Side-chain replacements in a minibinder

The target is the twin-arginine translocation pathway signal protein from Acetobacteraceae.

Target sequence: MSRPSVSRRGVLAASLAATAASIPAVASSCPAPGPDAVLLDVLARFWLAERVILAMEASTEPPLADPEYPAWEAKFDGLIASRAQAMGQMAGIRSMTPEGRRGKAQVVERCLPSSVRWGDGGMQTPESLLALSLARDVAGGAA

Starting binder sequence: NSEGYLEITVIVKPQGEKSPSRVYINGMIIPRVKVDNPNPSLDEVKDVVIKVLVDKYPDVKPEQIELEGAEIEVEGDDVIFRMRARKKN

Predicted structure:
Amino acid sequence: MSRPSVSRRGVLAASLAATAASIPAVASSCPAPGPDAVLLDVLARFWLAERVILAMEASTEPPLADPEYPAWEAKFDGLIASRAQAMGQMAGIRSMTPEGRRGKAQVVERCLPSSVRWGDGGMQTPESLLALSLARDVAGGAA
Amino acid sequence: NSEGYLEITVIVKPQGEKSPSRVYINGMIIPRVKVDNPNPSLDEVKDVVIKVLVDKYPDVKPEQIELEGAEIEVEGDDVIFRMRARKKN
Repeated sequence: MSRPSVSRRGVLAASLAATAASIPAVASSCPAPGPDAVLLDVLARFWLAERVILAMEASTEPPLADPEYPAWEAKFDGLIASRAQAMGQMAGIRSMTPEGRRGKAQVVERCLPSSVRWGDGGMQTPESLLALSLARDVAGGAA
Repeated sequence: NSEGYLEITVIVKPQGEKSPSRVYINGMIIPRVKVDNPNPSLDEVKDVVIKVLVDKYPDVKPEQIELEGAEIEVEGDDVIFRMRARKKN
């Protein structure tokens, strides 16, 4: 049990003394970021913004004359901007894991209909429909 | 000819001298737009939509934008305009 499950290996004998003597290794055993750590952080920021936007849309918007309106509007518009920024960022990040690929696919599934180039037939084109179908397959693991 | 269209929803909450609006393009909200008329006509809303679309799609000229299928619905304090936008060459 003291052997980190990281090893494996099911059972390793040669590293026992090194493990006990490896206090620096314990310090260096802080989890290294996974290969998609940056992408997963951007994905989390996208979905946080999206969830708060949806909650604000479902709530009662303050009237324009309310002293709270400027802060409410700034928050709302800031979240929309953050969502757009996160989407742009993840577009430039290669996914390296199934989790990262699934995460990007989920964003494509949510956003593709609003992001298609207008002059290319929008979501009515076979190309856009195929891209959406692929994203749904990756996002859900669906058949 | 058979160019695609965007589904546009504009939700206006009439208030005071201006009305804040929510503008959705294919179901995705964009940053807040304000309408200078608290009770805008359909034509005034169409002008706002054209401005928004030209800002979002810099390759599109206003005269290329055709808005059609406009429907108006009132829900509580909100006035909801739904329309389709086509780009023509």

All structures and binding effects here are computed, not measured, and could be mistaken.

Round 1. With R32K, predicted binding weakens sharply, so the starting design stays as the current lead. On the binder's third strand, R32 forms a salt bridge with target E61, rests against W72 and E73, and hydrogen-bonds through its backbone to D77. The variant has no reliable placement on the target. Lysine keeps the charge, which suggests that arginine's reach and broad, flat tip also matter.

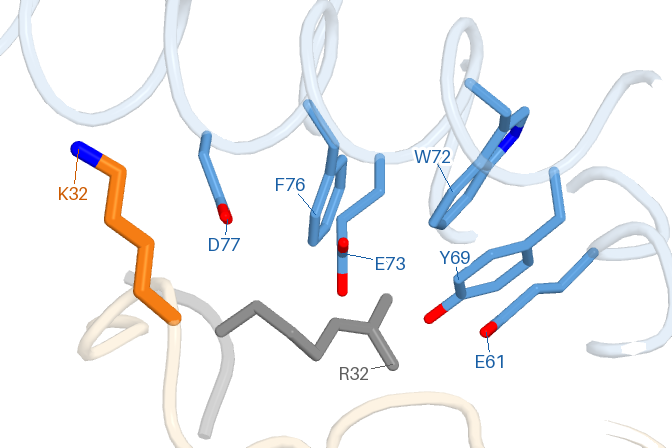
R32K on the earlier pose, with the old side chain gray, the new one orange, and target residues including E61, W72 and E73 blue. These views use one predicted model apiece and draw its polar contacts as dashes; the text counts only contacts that most of the models share.

Round 2. Relative to the current lead, K18M/I29W is predicted to bind worse and is dropped. Binder K18, on the second strand, only grazes target L64, while I29, on the third, sits against target F76 and I80 with its backbone bonded to R83. Tryptophan may be too bulky there, but the new contacts are uncertain and either replacement could be responsible.

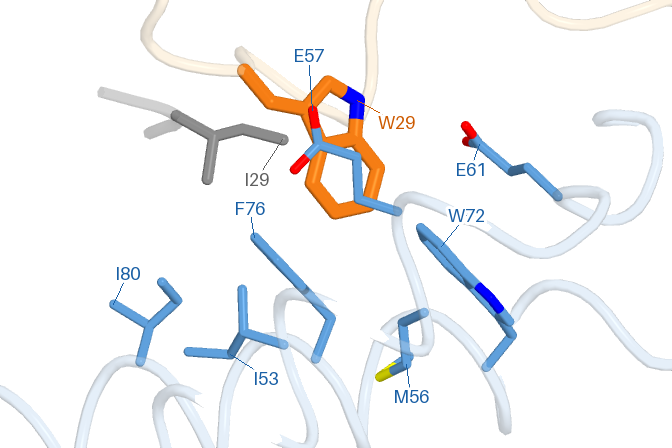
I29W among target residues including I53, E57, F76 and I80.

Round 3. Taken as a pair, G4I/K87W appears to strongly disfavor binding in the model. Both are binder loop positions: G4 lies lightly against target W118, G121, G122 and Q124, and K87 leans on target W118 and G119. No dependable complex emerges. Lost glycine flexibility or crowding around W118 could each explain this.

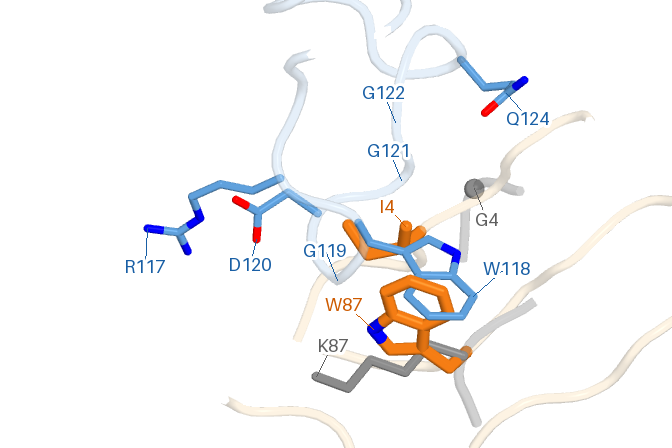
G4I/K87W on the earlier pose, near target W118, G119, G122 and Q124.

Round 4. If Y57V were made, binding is predicted to be severely compromised. Binder Y57 sits in a loop and is one of several residues gathered around target W118. Short, branched valine probably cannot cover that large ring as tyrosine does, although the variant's own contacts are unresolved.

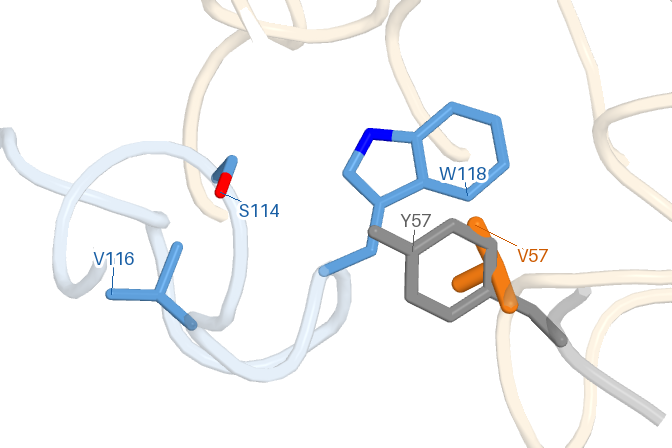
Y57V on the earlier pose, with target S114, V116 and W118.

Round 5. According to the prediction, the Y24F/N26T variant binds far worse than the current lead. Binder Y24, on the second strand, lies against target E57 and hydrogen-bonds to it. In the following loop, N26 touches target P113 and S114 and bonds to the P113 backbone. Phenylalanine lacks the hydroxyl and threonine is shorter than asparagine, so both bonds may suffer, but no trustworthy structure confirms this.

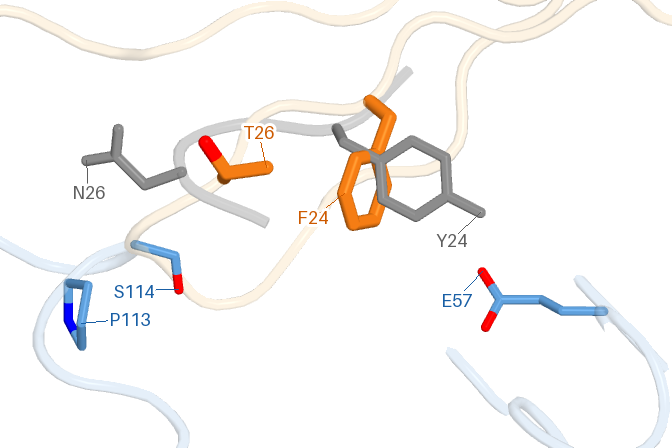
Y24F/N26T on the earlier pose, with target E57, P113 and S114.

Round 6. With K56H, modelled binding weakens. K56, on the binder's first helix, only brushes target S114, yet the histidine variant cannot be placed with confidence. So faint a contact does not explain the loss.

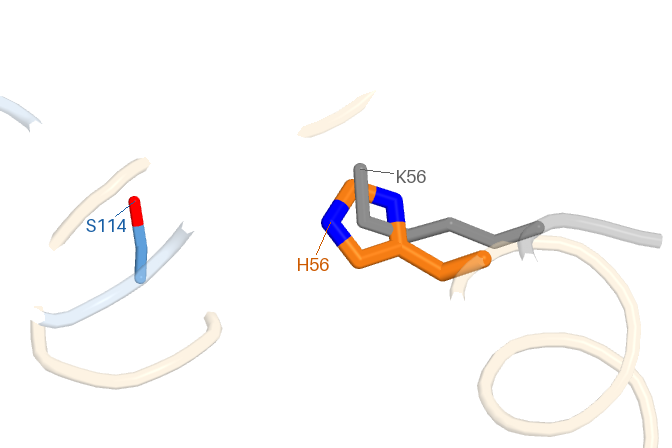
K56H beside target S114.

Round 7. Relative to the current lead, P20K is expected to bind worse. P20, on the binder's second strand, makes a nonpolar contact with target L64; where lysine would sit is unclear. Proline also restrains the backbone, so a flexible, charged residue may cost both local shape and packing.

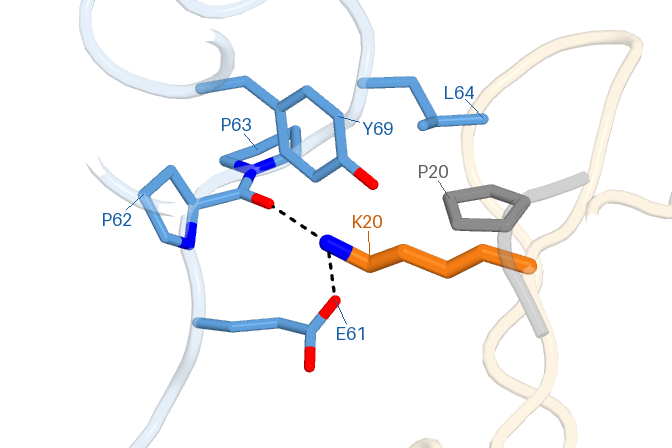
P20K near target E61, P62, P63, L64 and Y69.

Round 8. Taken together, the replacements R22M/Y57N appear to weigh heavily against predicted binding. R22, on the binder's second strand, forms a salt bridge with target E61, lies along E57 and bonds to its backbone. Methionine cannot supply those polar interactions, and asparagine at binder position 57 offers target W118 no ring. Either loss could matter, and the variant's bound arrangement is uncertain.

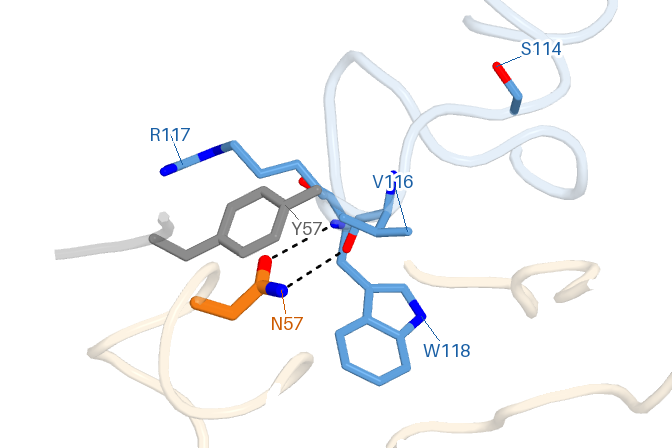
Y57N with target S114, V116, R117 and W118.

Round 9. If Y57L were made, the model expects binding to be badly compromised. Binder Y57's contact with target W118 gives way to a complex with no settled geometry. Leucine is larger than valine yet also falls far short, suggesting that hydrophobicity alone cannot stand in for tyrosine.

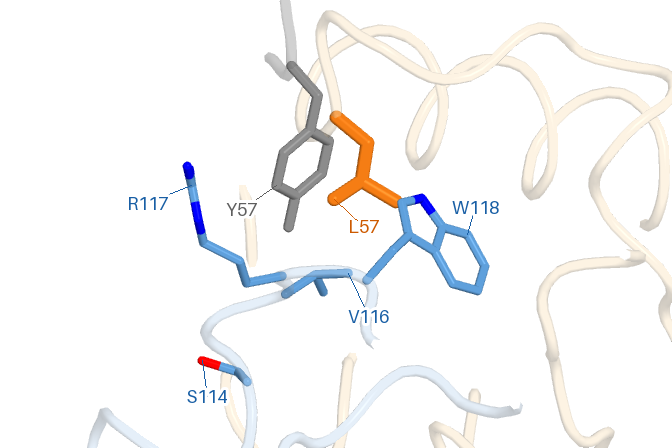
Y57L with target S114, V116, R117 and W118.

Round 10. According to the prediction, the K56Q variant binds far worse than the current lead, which is still the starting design. Like histidine, glutamine leaves the binder without a reliable placement. Lysine's positive charge or length may matter on this helix, though its glancing contact with target S114 offers little explanation.

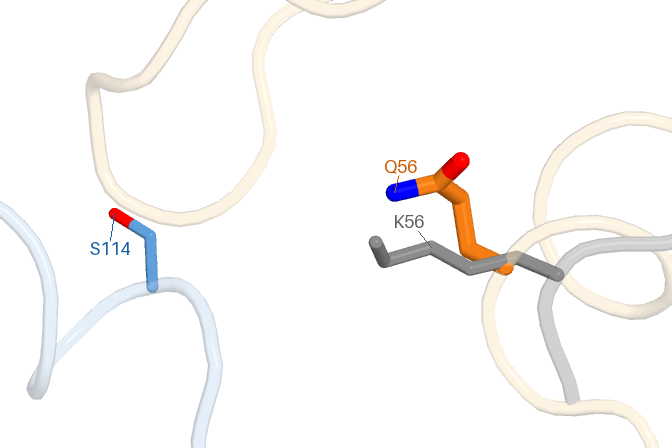
K56Q beside target S114.

Round 11. With R22Y, predicted binding improves, and this variant becomes the current lead. Binder position 22 gives up its salt bridge to target E61 and its bond to the E57 backbone. Tyrosine instead lies against target E57, E61 and F76 and hydrogen-bonds to E61, so a ring with a polar tip seems to suit this acidic and aromatic patch. The binder also shifts: its K13 bonds to the target E57 backbone, its Y24 meets target L54, and its I25 meets target S114. In exchange, binder I29 leaves target I80, and binder R32 loses its packing against target E73 and its backbone bond to D77.

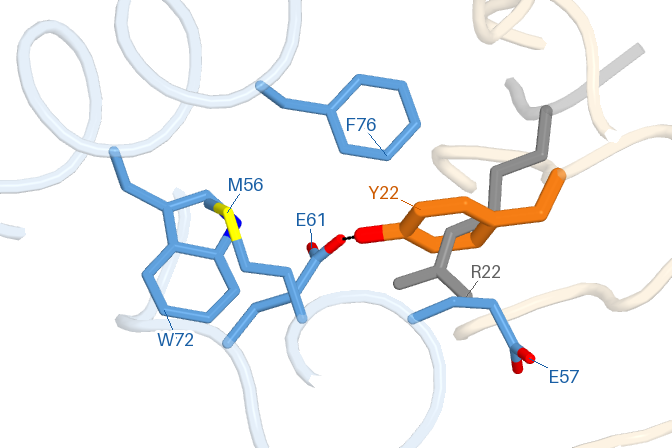
R22Y among target M56, E57, E61, W72 and F76.

Round 12. Relative to the current lead, now carrying R22Y, G4W is predicted to bind much worse. Binder G4 only skims target G122 and M123, and the variant yields no credible complex. This loop may need glycine's small size or backbone freedom, which would also fit round 3.

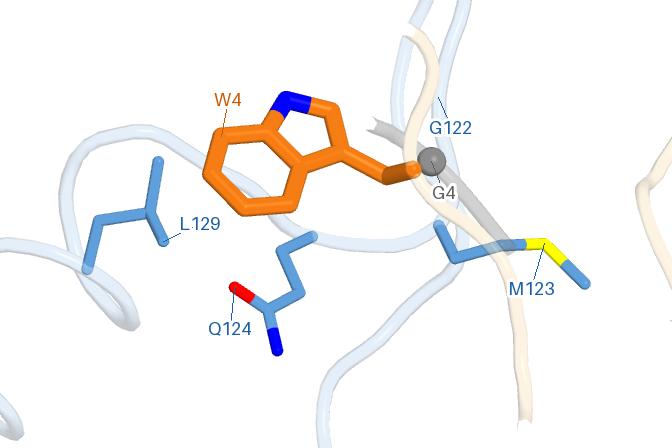
G4W on the earlier pose, with target G122, M123, Q124 and L129.

Round 13. Taken as a pair, Y22M/Y57F appears to strongly disfavor computed binding. Binder M22 still touches target E57 but loses tyrosine's contacts with E61 and F76. Binder F57 rests against target W118, without the hydrogen bond that Y57 makes to the target S114 backbone in the current lead. The binder shifts, regaining its R32 backbone bond to target D77 but losing the contacts its K13, Y24 and I25 gain in round 11. Both hydroxyls plausibly help, though their shares cannot be separated.

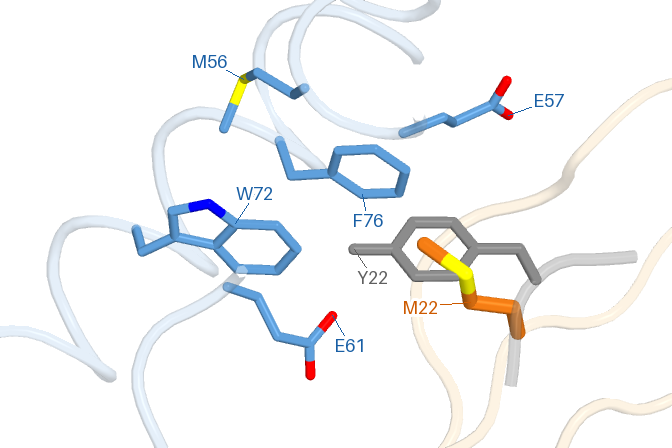
Y22M among target M56, E57, E61, W72 and F76.

Round 14. If Y24D/R32Y were made, predicted binding would be greatly compromised. In the current lead, binder Y24 touches target L54 and E57 and bonds to the latter. Binder R32 forms salt bridges with target E61 and E73, bonds to Y69 and lies against F76. The new contacts are unresolved, but the pair adds a negative charge and removes a positive one opposite an acidic surface, a likely mismatch.

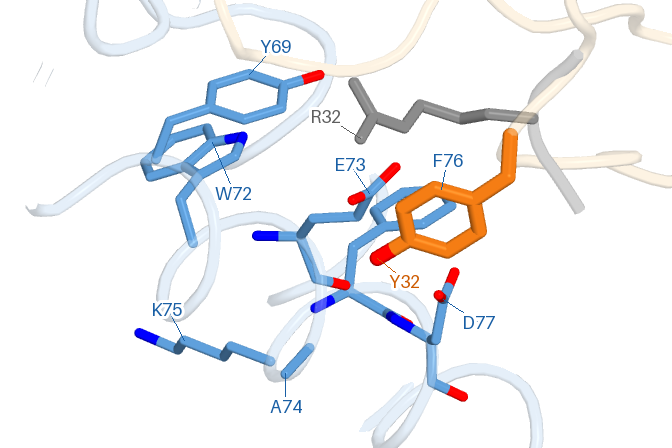
R32Y on the earlier pose, near target Y69, W72, E73 and F76.

Round 15. According to the prediction, the P31A/D55K variant binds better than the current lead, and both replacements are carried forward. On the binder's third strand, P31 touches target I80, whereas A31 has no lasting target contact. Neither D55 nor K55, on the binder's first helix, has one either. Elsewhere, binder K13, I29 and R32 gain packing against target E57, L54 and E73, respectively. The benefit seems indirect: alanine may let the strand settle, or lysine may improve the overall charge balance. Neither is tested alone.

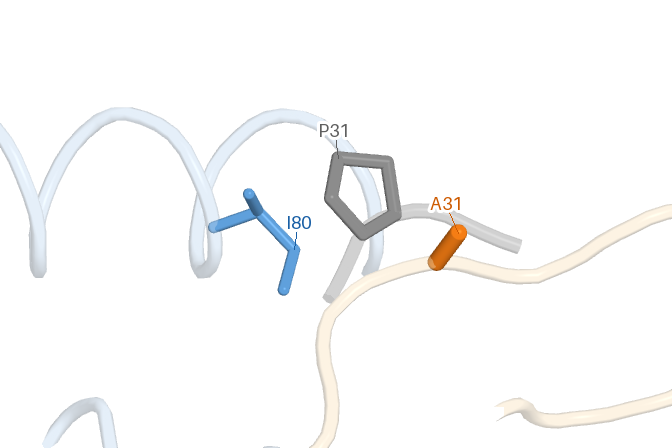
P31A beside target I80.

Round 16. With I29E/D59L, modelled binding weakens drastically. Binder I29 now nestles against target I53, L54 and E57, while D59, in a binder loop, scarcely reaches target R117. Burying glutamate beside nonpolar residues and another acid is probably costly, but the variant has no dependable placement and D59L may contribute.

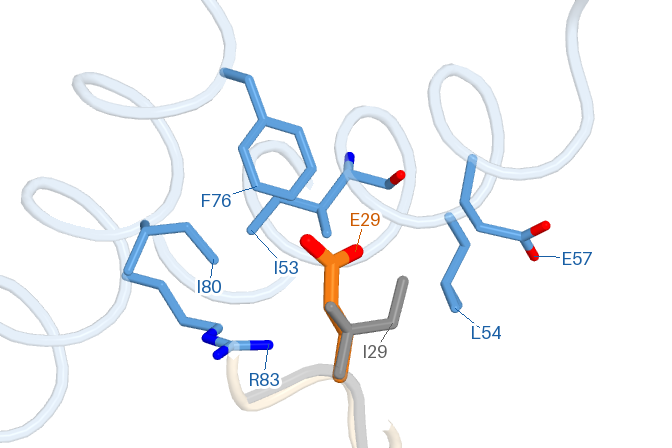
I29E on the earlier pose, near target I53, L54, E57 and R83.

Round 17. Relative to the current lead, P20M is expected to bind far worse and is not kept. Binder P20 rests against target E61, whereas methionine only grazes target E73. Binder I11, Y24 and K34 also lose their packing against target E57, L54 and Y69, respectively. Together with round 7, these scattered losses suggest that proline helps hold the strands in position.

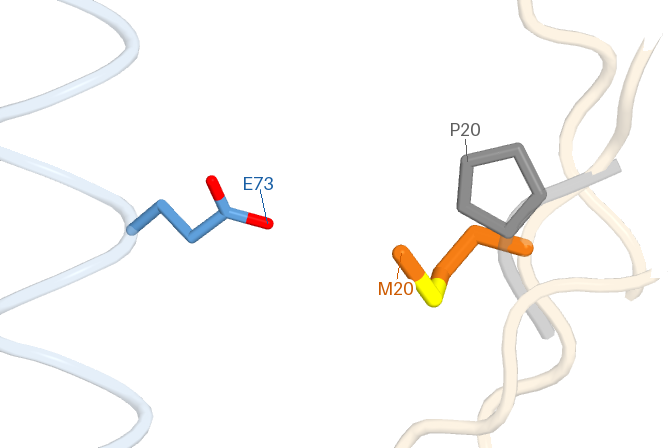
P20M beside target E73, with the old binder laid onto the new pose.

The best design overall is the round 15 variant, R22Y/P31A/D55K, which is predicted to bind far better than the start and has a confidently modelled interface.

Final binder sequence: NSEGYLEITVIVKPQGEKSPSYVYINGMIIARVKVDNPNPSLDEVKDVVIKVLVKKYPDVKPEQIELEGAEIEVEGDDVIFRMRARKKN

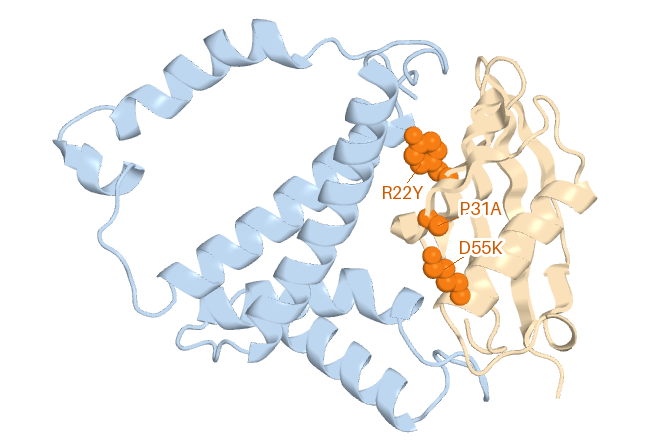
The whole final complex, with the target pale blue, the binder pale orange, and side chains that differ from the start as orange spheres.

The predictions favor a binder that engages two regions of this target. The first mixes the acids E57, E61 and E73 with aromatic and aliphatic side chains. Facing it, the binder does best with tyrosines at 22 and 24, which combine packing with hydrogen bonds, and arginine at 32, which bridges acids while lying against rings. Nonpolar isoleucine at binder position 29 covers target I53 and L54, and binder K13 and K34 add salt bridges.

The second region centers on target W118, which binder L6, L53, Y57, V60, I65, A85 and K87 surround. Tyrosine is favored at binder position 57, where it also bonds to the target S114 backbone, as binder K56 does in the final design. Binder N26 holds the neighboring target P113 backbone.

In supporting binder positions, the predictions favor glycine at 4, proline at 20, and the pairing of A31 with K55. They argue against bulk at 4, aliphatic side chains at 57, replacing lysine at 56, and even the conservative swap to lysine at 32. On evidence from paired replacements only, they also discourage methionine at 22, tryptophan at 29, and acids at 24 or 29.